# A nanobody against a Strongyloididae SXP/RAL-2 protein

The target was the SXP/RAL-2 family protein Ani s 5-like cation-binding domain-containing protein from Strongyloididae.

Target sequence: MIREGTETLPLTADEMKILTLVRDELTNKGKTSFDDFYQMLVEKNLELANKISSAREVWNSKFDHLQTDAKAWMEEVRQAKPSNGKTLTSEEMDEVMNRIRTSFNNLSDEAKKELEENFHAVVMQMGIENQNHMNGTTEGPNEE

Starting nanobody, numbered sequentially rather than by an antibody scheme: EVQLVESGGGLVQAGGSLRLSCVASGINLWFHIIAWYRQPPGNERDWVATIFGFLAFHADSVKGRFTVSRDNAKNTLYLQMNSLEPEDTATYYCWDEESDIWGQGTLVTVSS

Here is the predicted structure of the unmutated complex.
């Protein structure tokens, strides 16, 4: 079965609370980097920090093997995130999503395939699967 | 105003599968931390799974059986539940961390 939109990491309820607390504290300090997150996580719970670090190493290995334009697209997705949890209006979100989808569609076929194979979760969360192979059965205006 | 509406609950036999949906309005799920919780009859609400960015986190009790996912274009959070056991019987809620809004819940009953 294909798991849409995410990479899975099992945690206890207490571990999830720690991740949330670390995220909240860093947000209050205006810090957004993974290194800041990881350093604080090590202080709070080393075993959890090791779980997160291992998952990140797998992610980094897949990222490092991407060709240049695929890497650039992934960075565009990352940079589209609003800082400090600011909520975008519906119009602002539509603009961001359309920009990201357009950038994806302009990628080479090889880059698209690399991203779909290695970062399927990211591609799915940007709504690109609906753009990628919609054929035959259109829902038209009734899908709104 | 923020609203979260769960659906997809019902009665299912042990070993079966069910997919829950949580449709959001008033927020954009993309950059939010959104979670599934469940409340078994007569018990406290338990964490099930969370989406944080492109990562998903699952409680050990549902590891390998449940998968949380998100479709940002439809502003919808999903919980795919496989290999269901009677212990999975509960009302399932979605929760947005930033707004602290809960949905009304959808009941899942797993029969032996």
């Amino acid at each position: 079965m294909i798991r849409e939109g995410t990479e899975t990491l099992p945690l206890t309820a207490d571990e999830m609370k720690i991740l949330t607390l670390v995220r909240d504290e860093l947000t209050n300090k205006g810090k957004t980097s993974f290194d800041d997150f990881y350093q604080m996580l090590v202080e709070k719970n080393l075993e959890l920090a090791n779980k997160i670090s291992s998952a990140r190493e797998v992610w980094n290995s897949k990222f490092d093997h991407l060709q240049t334009d695929a890497k650039a697209w992934m960075e565009e997705v990352r940079q589209a995130k609003p800082s400090n949890g600011k909520t975008l209006t519906s119009e602002e979100m539509d603009e961001v999503m359309n920009r990201i989808r357009t950038s994806f569609n302009n990628l080479s076929d090889e880059a698209k395939k690399e991203l779909e194979e290695n970062f399927h979760a990211v591609v799915m969360q940007m709504g690109i699967e609906n753009q990628n192979h919609m054929n035959g059965t259109t829902e038209g205006p009734n899908e709104e | 105003e923020v609203q979260l509406v769960e659906s997809g609950g019902g009665l299912v036999q042990a070993g079966g599968s069910l997919r829950l949906s949580c449709v959001a309005s008033g927020i954009n799920l993309w950059f939010h931390i959104i979670a599934w919780y469940r409340q078994p009859p007569g018990n406290e609400r338990d964490w099930v799974a969370t989406i944080f960015g492109f990562l998903a986190f699952h409680a050990d009790s549902v590891k390998g059986r449940f998968t949380v996912s998100r479709d940002n274009a439809k502003n919808t959070l999903y919980l795919q539940m496989n290999s269901l056991e009677p212990e999975d019987t509960a009302t399932y809620y979605c929760w947005d961390e930033e707004s602290d809004i809960w949905g009304q819940g959808t009941l899942v009953t797993v029969s032996s």

All structures and binding outcomes here were predicted by a model, not measured.

## CDR3 and the flanking loops

The first mutant, p.Glu98Trp in CDR3, scored level with the starting design, which remained the parent. Glu98 had no stable partner, whereas the tryptophan lay against target Arg23. Elsewhere, binder Phe31 lost contact with target Met93, and the exchange brought no net benefit.

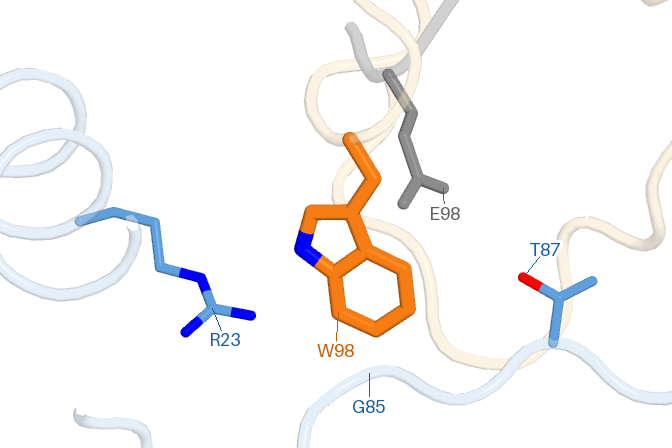
The p.Glu98Trp replacement, with the old side chain in gray, the new one in orange, and target Arg23, Gly85 and Thr87 in blue. Throughout, dashed lines are the polar contacts of just the one model drawn; the discussion ignores those that don't recur across predictions.

The double mutant p.Asn28Val/p.Ala56Lys gave a predicted loss and was dropped. In the parent, Asn28 in CDR1 rested on target Met93, and Ala56 in CDR2 paired its backbone with target Glu7 and Leu9. The mutant could not be placed reliably on the target, so neither replacement could be singled out.

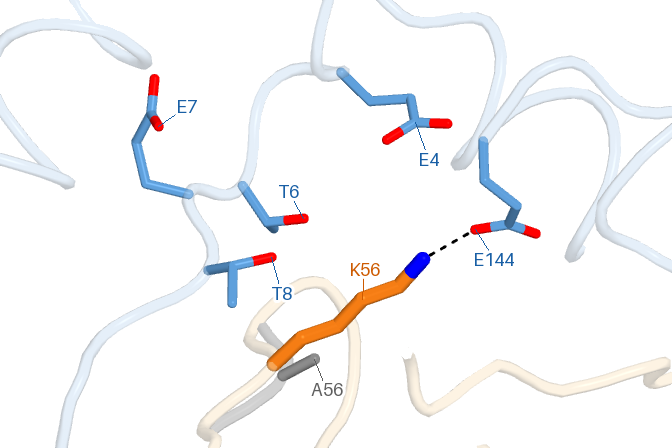
The p.Ala56Lys replacement with target Glu4, Thr6, Glu7, Thr8 and Glu144.

With p.Glu98Asp came a large predicted gain, and this mutant became the parent. Unlike the glutamate, the aspartate formed a salt bridge with target Arg23, despite lying near the like-charged target Asp24. Binder Phe52, Phe57 and Glu97 also gained contacts with target Leu19, Ile52 and Thr20, respectively. Since the charge was unchanged, the shorter side chain probably positioned its carboxylate better, offering the arginine an ion pair that tryptophan could not.

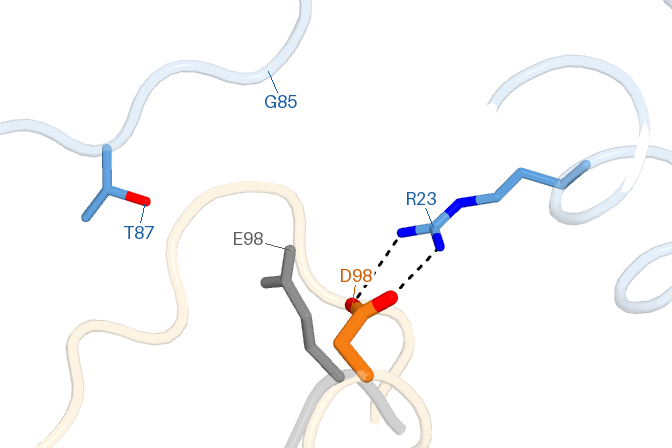
The p.Glu98Asp replacement with target Arg23, Gly85 and Thr87.

## The CDR2 strand

The p.His58Leu mutant scored below the parent and was set aside. His58 had leaned on target Thr8 and made backbone hydrogen bonds with Leu9 and Leu11 of the same strand. Leucine kept the Thr8 and Leu11 interactions but lost the bond to Leu9, while binder Phe52 left target Leu19. Looser strand pairing may have contributed to the loss.

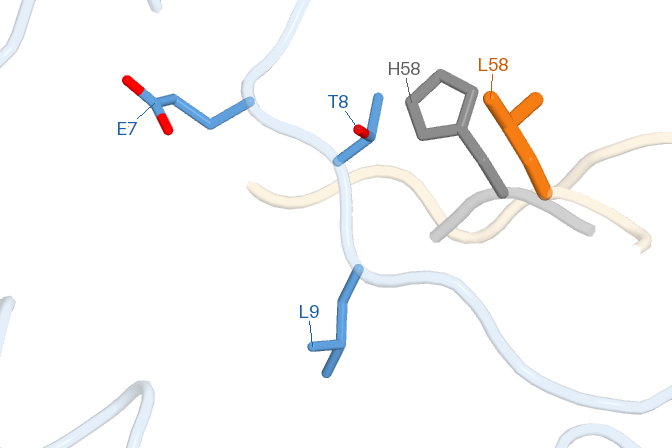
The p.His58Leu replacement beside target Glu7, Thr8 and Leu9.

One residue along, p.Ala59Asp produced a large predicted loss and was discarded. Ala59 had only grazed target Leu11, and the mutant had no dependable binding geometry. So small a contact explained little, although a carboxylate may have been costly beside a hydrophobic side chain.

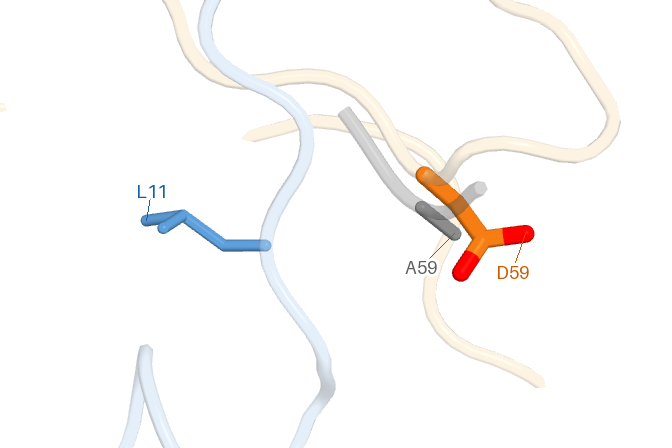
The p.Ala59Asp replacement beside target Leu11.

The p.Phe57Trp mutant scored far below the parent, which was retained. Phe57 had nestled among target Leu9, Leu11, Met16, Leu19 and Ile52, where strand and helices formed a hydrophobic pocket. With tryptophan, no convincing complex emerged, suggesting that the indole did not fit the space filled by the phenyl ring.

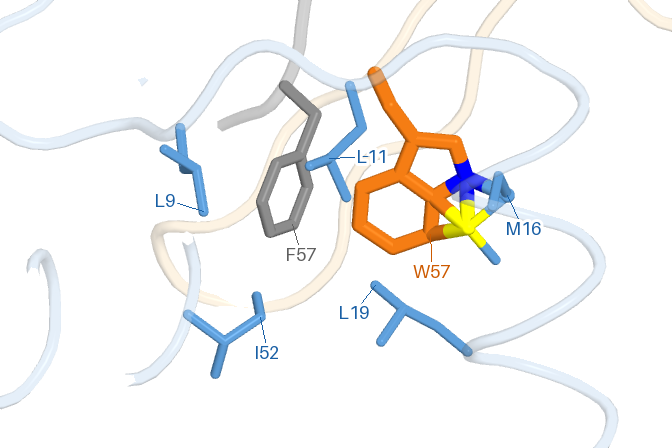
The p.Phe57Trp replacement among target Leu9, Leu11, Met16, Leu19 and Ile52.

## CDR1 on the helices, CDR2 on the strand

In CDR1, p.Asn28Arg brought a predicted gain and was carried forward. Arginine preserved the asparagine's contact with target Met93, added one with Ser90 and formed a salt bridge with Asp94, all on one helix. Its long stem and positive tip apparently suited a surface that was partly hydrophobic and partly acidic. The gain came even though the backbones of binder Ala56 and His58 no longer bonded to target Leu9.

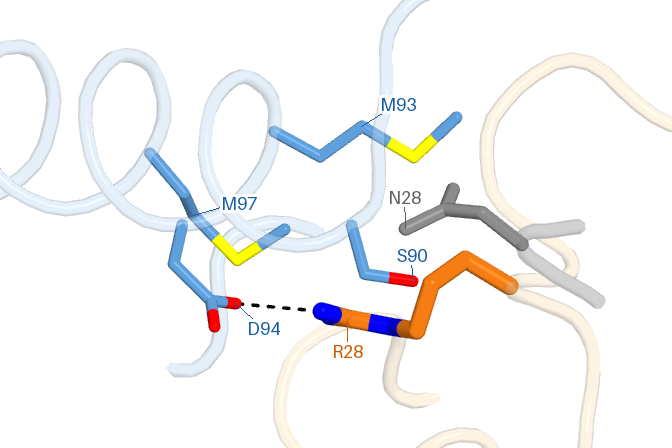
The p.Asn28Arg replacement with target Ser90, Met93, Asp94 and Met97.

The CDR2 pair p.Leu55Met/p.His58Val left the prediction essentially unchanged and was not kept. Leu55 had no lasting contact, and methionine merely brushed target Ile2, Glu7, Leu9 and Ala55. Val58 added a contact with target Pro10, and both it and binder Ala56 regained backbone bonds to target Leu9. Against that, binder Asp98 again lay near the like charge of target Asp24.

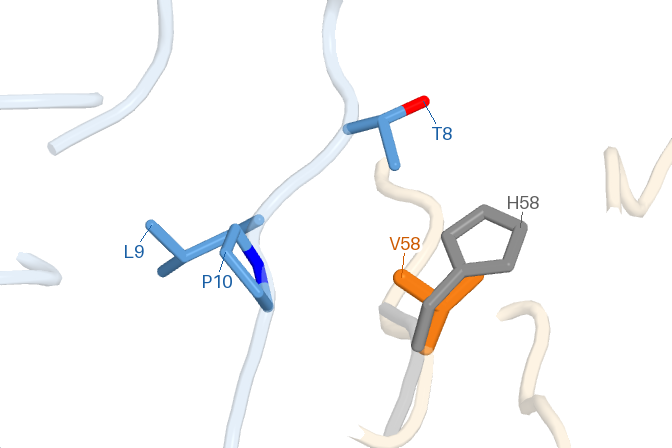
The p.His58Val replacement of the double mutant, with target Thr8, Leu9 and Pro10.

A predicted loss followed p.Trp30Gly/p.Glu97Asp, so the parent stood. Trp30 in CDR1 had covered a hydrophobic patch of target Ala80, Met93, Val96, Met97, Ile100 and Met126, whereas glycine hardly reached Met93. In CDR3, Asp97 kept the salt bridge to target Arg23 and stayed near Asp24, but lacked the glutamate's contact with Thr20. Removing the indole seemed the likelier cause, though it was not tested alone.

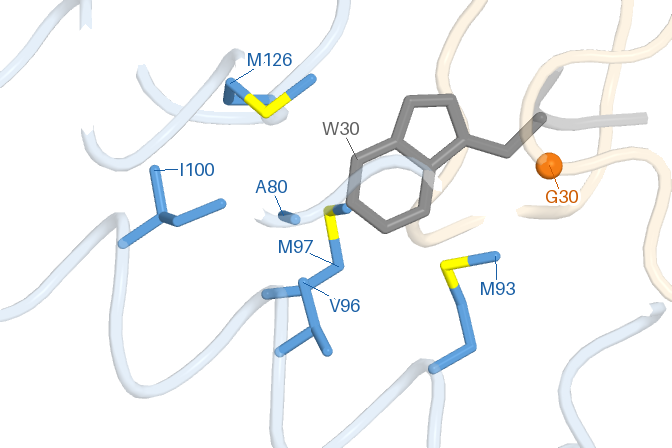
The p.Trp30Gly replacement with target Ala80, Met93, Val96, Met97, Ile100 and Met126.

On its own, p.His58Val scored above the parent and took its place. Valine retained the histidine's interactions with target Thr8 and Leu11, touched Pro10 and restored the backbone bond to Leu9. Binder Ala56 also engaged target Glu7, Thr8 and Leu9. Beta-branched residues favor an extended backbone, which could explain why valine helped where leucine had not. The comparison also implied that Met55 had offset this benefit in the double mutant.

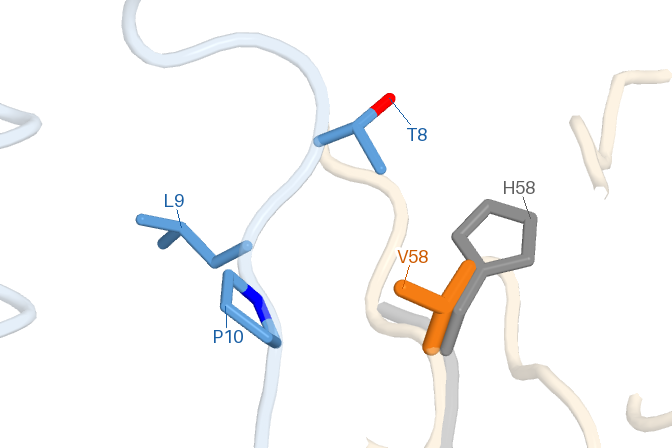
The p.His58Val replacement alone, beside target Thr8, Leu9 and Pro10.

## The aromatic side chains of CDR1 and CDR2

For p.Arg28Asn/p.Phe54Leu the predicted loss was large, and the mutant was dropped. Returning to asparagine gave up target Ser90 and the Asp94 salt bridge. Phe54 in CDR2 had sat against target Trp59, Val77, Val122 and Gln125, while the smaller leucine only skimmed the last two. Undoing the earlier gain probably explained part of the loss, and an underfilled pocket may have explained the rest.

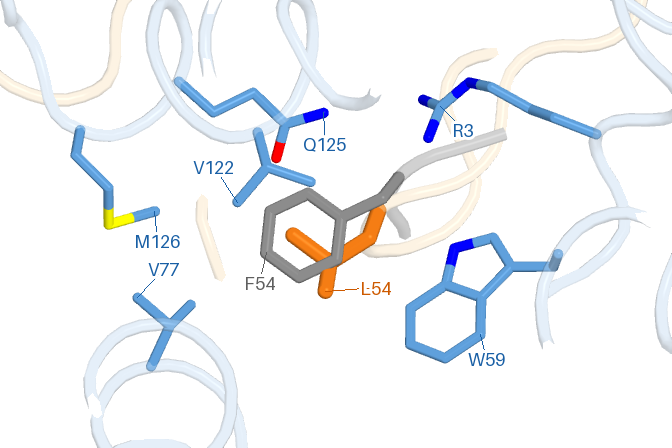
The p.Phe54Leu replacement with target Arg3, Trp59, Val77, Val122, Gln125 and Met126.

The p.Phe31Leu/p.Phe57Trp mutant scored far below the parent and went no further. Phe31 in CDR1 had contacted target Ala80 and Lys81, and Phe57 had filled its hydrophobic pocket, but the mutant's position on the target was uncertain. Trp57 alone had already caused a large loss, so little could be learned about Leu31.

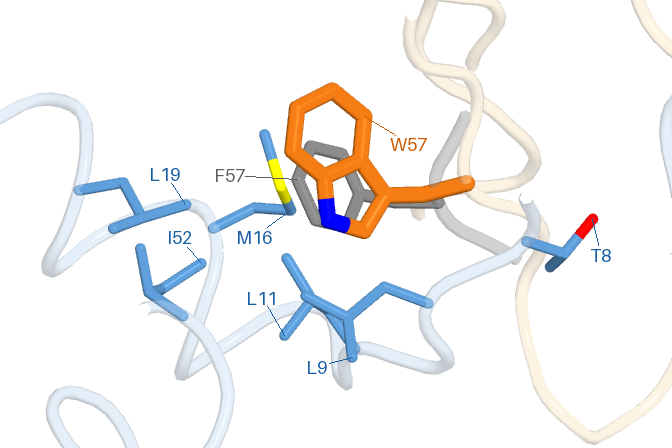
The p.Phe57Trp replacement of the double mutant, with target Thr8, Leu9, Leu11, Met16, Leu19 and Ile52.

The single replacement p.Phe31His scored about even with the parent and was not adopted. Histidine kept the contact with target Lys81 and traded Ala80 for Pro82, while binder Arg28 gained hydrogen bonds to target Ser90. This site, where a target helix gave way to a loop, seemed to tolerate a smaller, more polar ring.

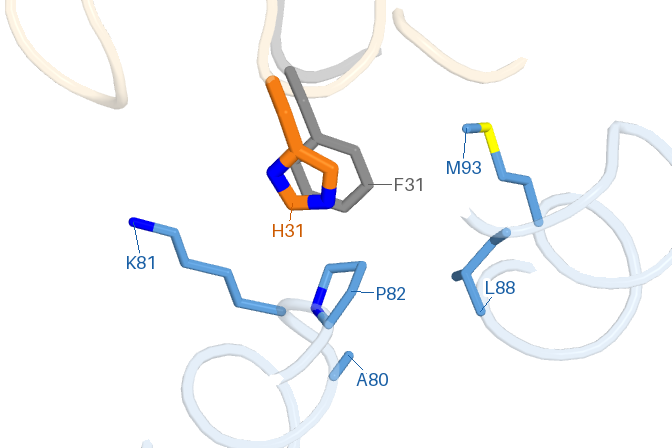
The p.Phe31His replacement with target Ala80, Lys81, Pro82, Leu88 and Met93.

The combination p.Trp30Ile/p.Ala56Trp led to a large predicted loss and was rejected. Trp30 had covered the patch around target Met93, and Ala56 had paired with the edge of the target strand. No trustworthy arrangement was found for the mutant. Isoleucine may have covered too little of the patch, or tryptophan may have crowded the strand, but the effects could not be separated.

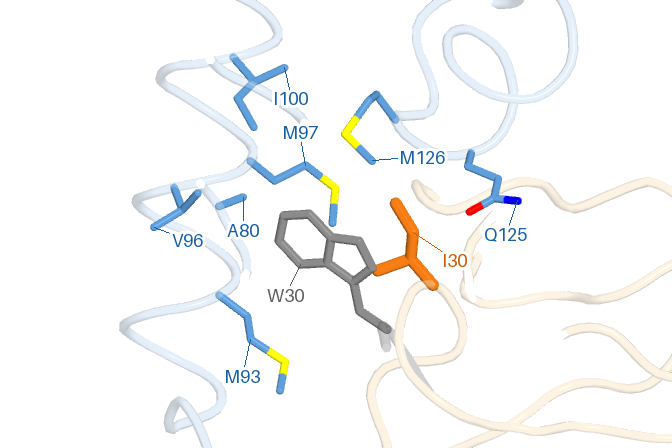
The p.Trp30Ile replacement, with the mutant laid onto the parent's pose, among target Ala80, Met93, Val96, Met97, Ile100, Gln125 and Met126.

In CDR2, p.Leu55Phe/p.Phe57Tyr scored below the parent and was left behind. Phe55 lost the leucine's faint contacts with target Thr6 and Glu7. Tyr57 stayed against target Leu9, Leu11, Met16 and Leu19 but no longer met Ile52, and binder Phe52 lost target Met16 and Phe37. A hydroxyl may have been unwelcome in this nonpolar pocket, although Phe55 could have contributed too.

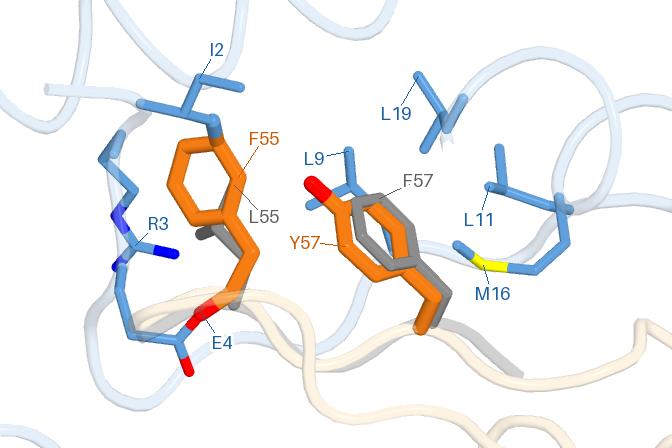
The p.Leu55Phe/p.Phe57Tyr replacements with target Ile2, Arg3, Glu4, Leu9, Leu11, Met16 and Leu19.

## The CDR2 turn and the target's Arg23 helix

The mutant p.Gly53Ser/p.Glu97Asn showed a large predicted loss and was not retained. Ser53 preserved the glycine's backbone hydrogen bond to target Gln125. Neutral Asn97 hydrogen-bonded to target Thr20 but gave up the Arg23 salt bridge. The nanobody also shifted on the target, its Ile33 and Trp47 leaving target Arg23 and Thr12, respectively. Either the missing charge or strain from replacing a flexible glycine could have been responsible.

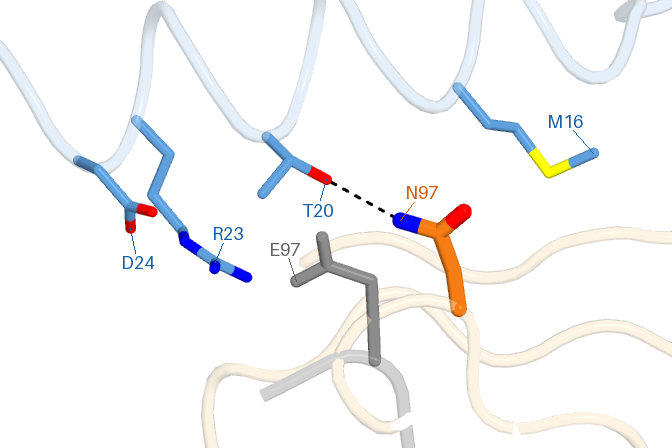
The p.Glu97Asn replacement with target Met16, Thr20, Arg23 and Asp24.

The adjacent replacements p.Phe52Met/p.Gly53Glu yielded a predicted gain, and both were kept. Phe52 had touched target Met16, Leu19, Arg23 and Phe37, of which the slimmer methionine retained Leu19 and Phe37. Glu53 maintained the backbone bond to target Gln125 and added a salt bridge to target Lys81. Binder Arg28 gained hydrogen bonds to target Ser90, and the backbone of binder Phe31 bonded to target Arg23. The new ion pair was a plausible source of the gain, but neither replacement was tested alone. Glycine, at least alongside Met52, was not required at position 53.

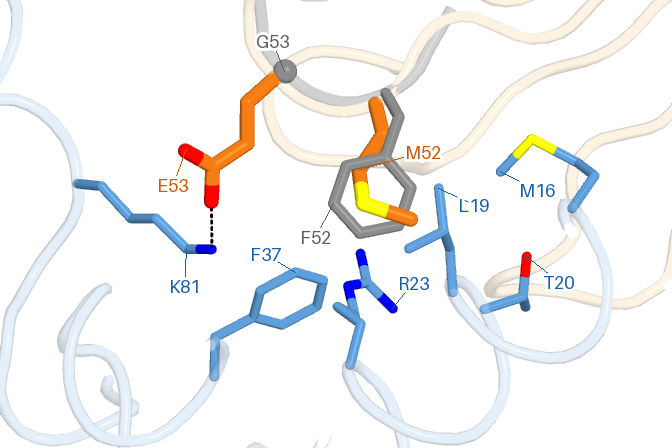
The p.Phe52Met/p.Gly53Glu replacements with target Met16, Leu19, Thr20, Arg23, Phe37 and Lys81.

## The whole interface

The best design was p.Asn28Arg/p.Phe52Met/p.Gly53Glu/p.His58Val/p.Glu98Asp. It scored far above the starting nanobody, and its interface was predicted with confidence.

Final sequence: EVQLVESGGGLVQAGGSLRLSCVASGIRLWFHIIAWYRQPPGNERDWVATIMEFLAFVADSVKGRFTVSRDNAKNTLYLQMNSLEPEDTATYYCWDEDSDIWGQGTLVTVSS

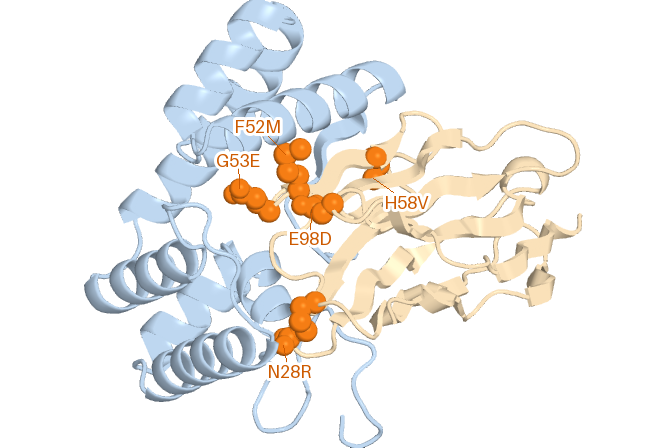
The final complex, with the target in pale blue, the binder in pale orange and the side chains that differ from the start as orange spheres.

The predictions favored a binder with aromatic side chains on the target's hydrophobic patches: Trp30 over target Met93, Val96 and Met97, Phe54 against target Trp59 and Val122, and Phe57 in the pocket around target Leu11 and Leu19. Of these, only position 57 was tested alone. They also favored backbone pairing between CDR2 and target Glu7 to Leu11, with a small alanine retained at 56 and a beta-branched valine at 58. The framework completed the surface, with Trp47 against target Leu11 and Met16, and Arg70 and Asn72 bonded to target Gln125.

Around this core, the predictions preferred complementary charges of suitable reach: Asp98 and Glu97 facing target Arg23, Arg28 facing target Asp94, and Glu53, introduced together with Met52, facing target Lys81. Position 31 accepted either phenylalanine or histidine. The predictions disfavored tryptophan at 57, leucine at 58 and aspartate at 59. On the weaker evidence of double mutants, they also argued against smaller side chains at 30 or 54, bulky ones at 56, tyrosine at 57 and removal of the charge at 97.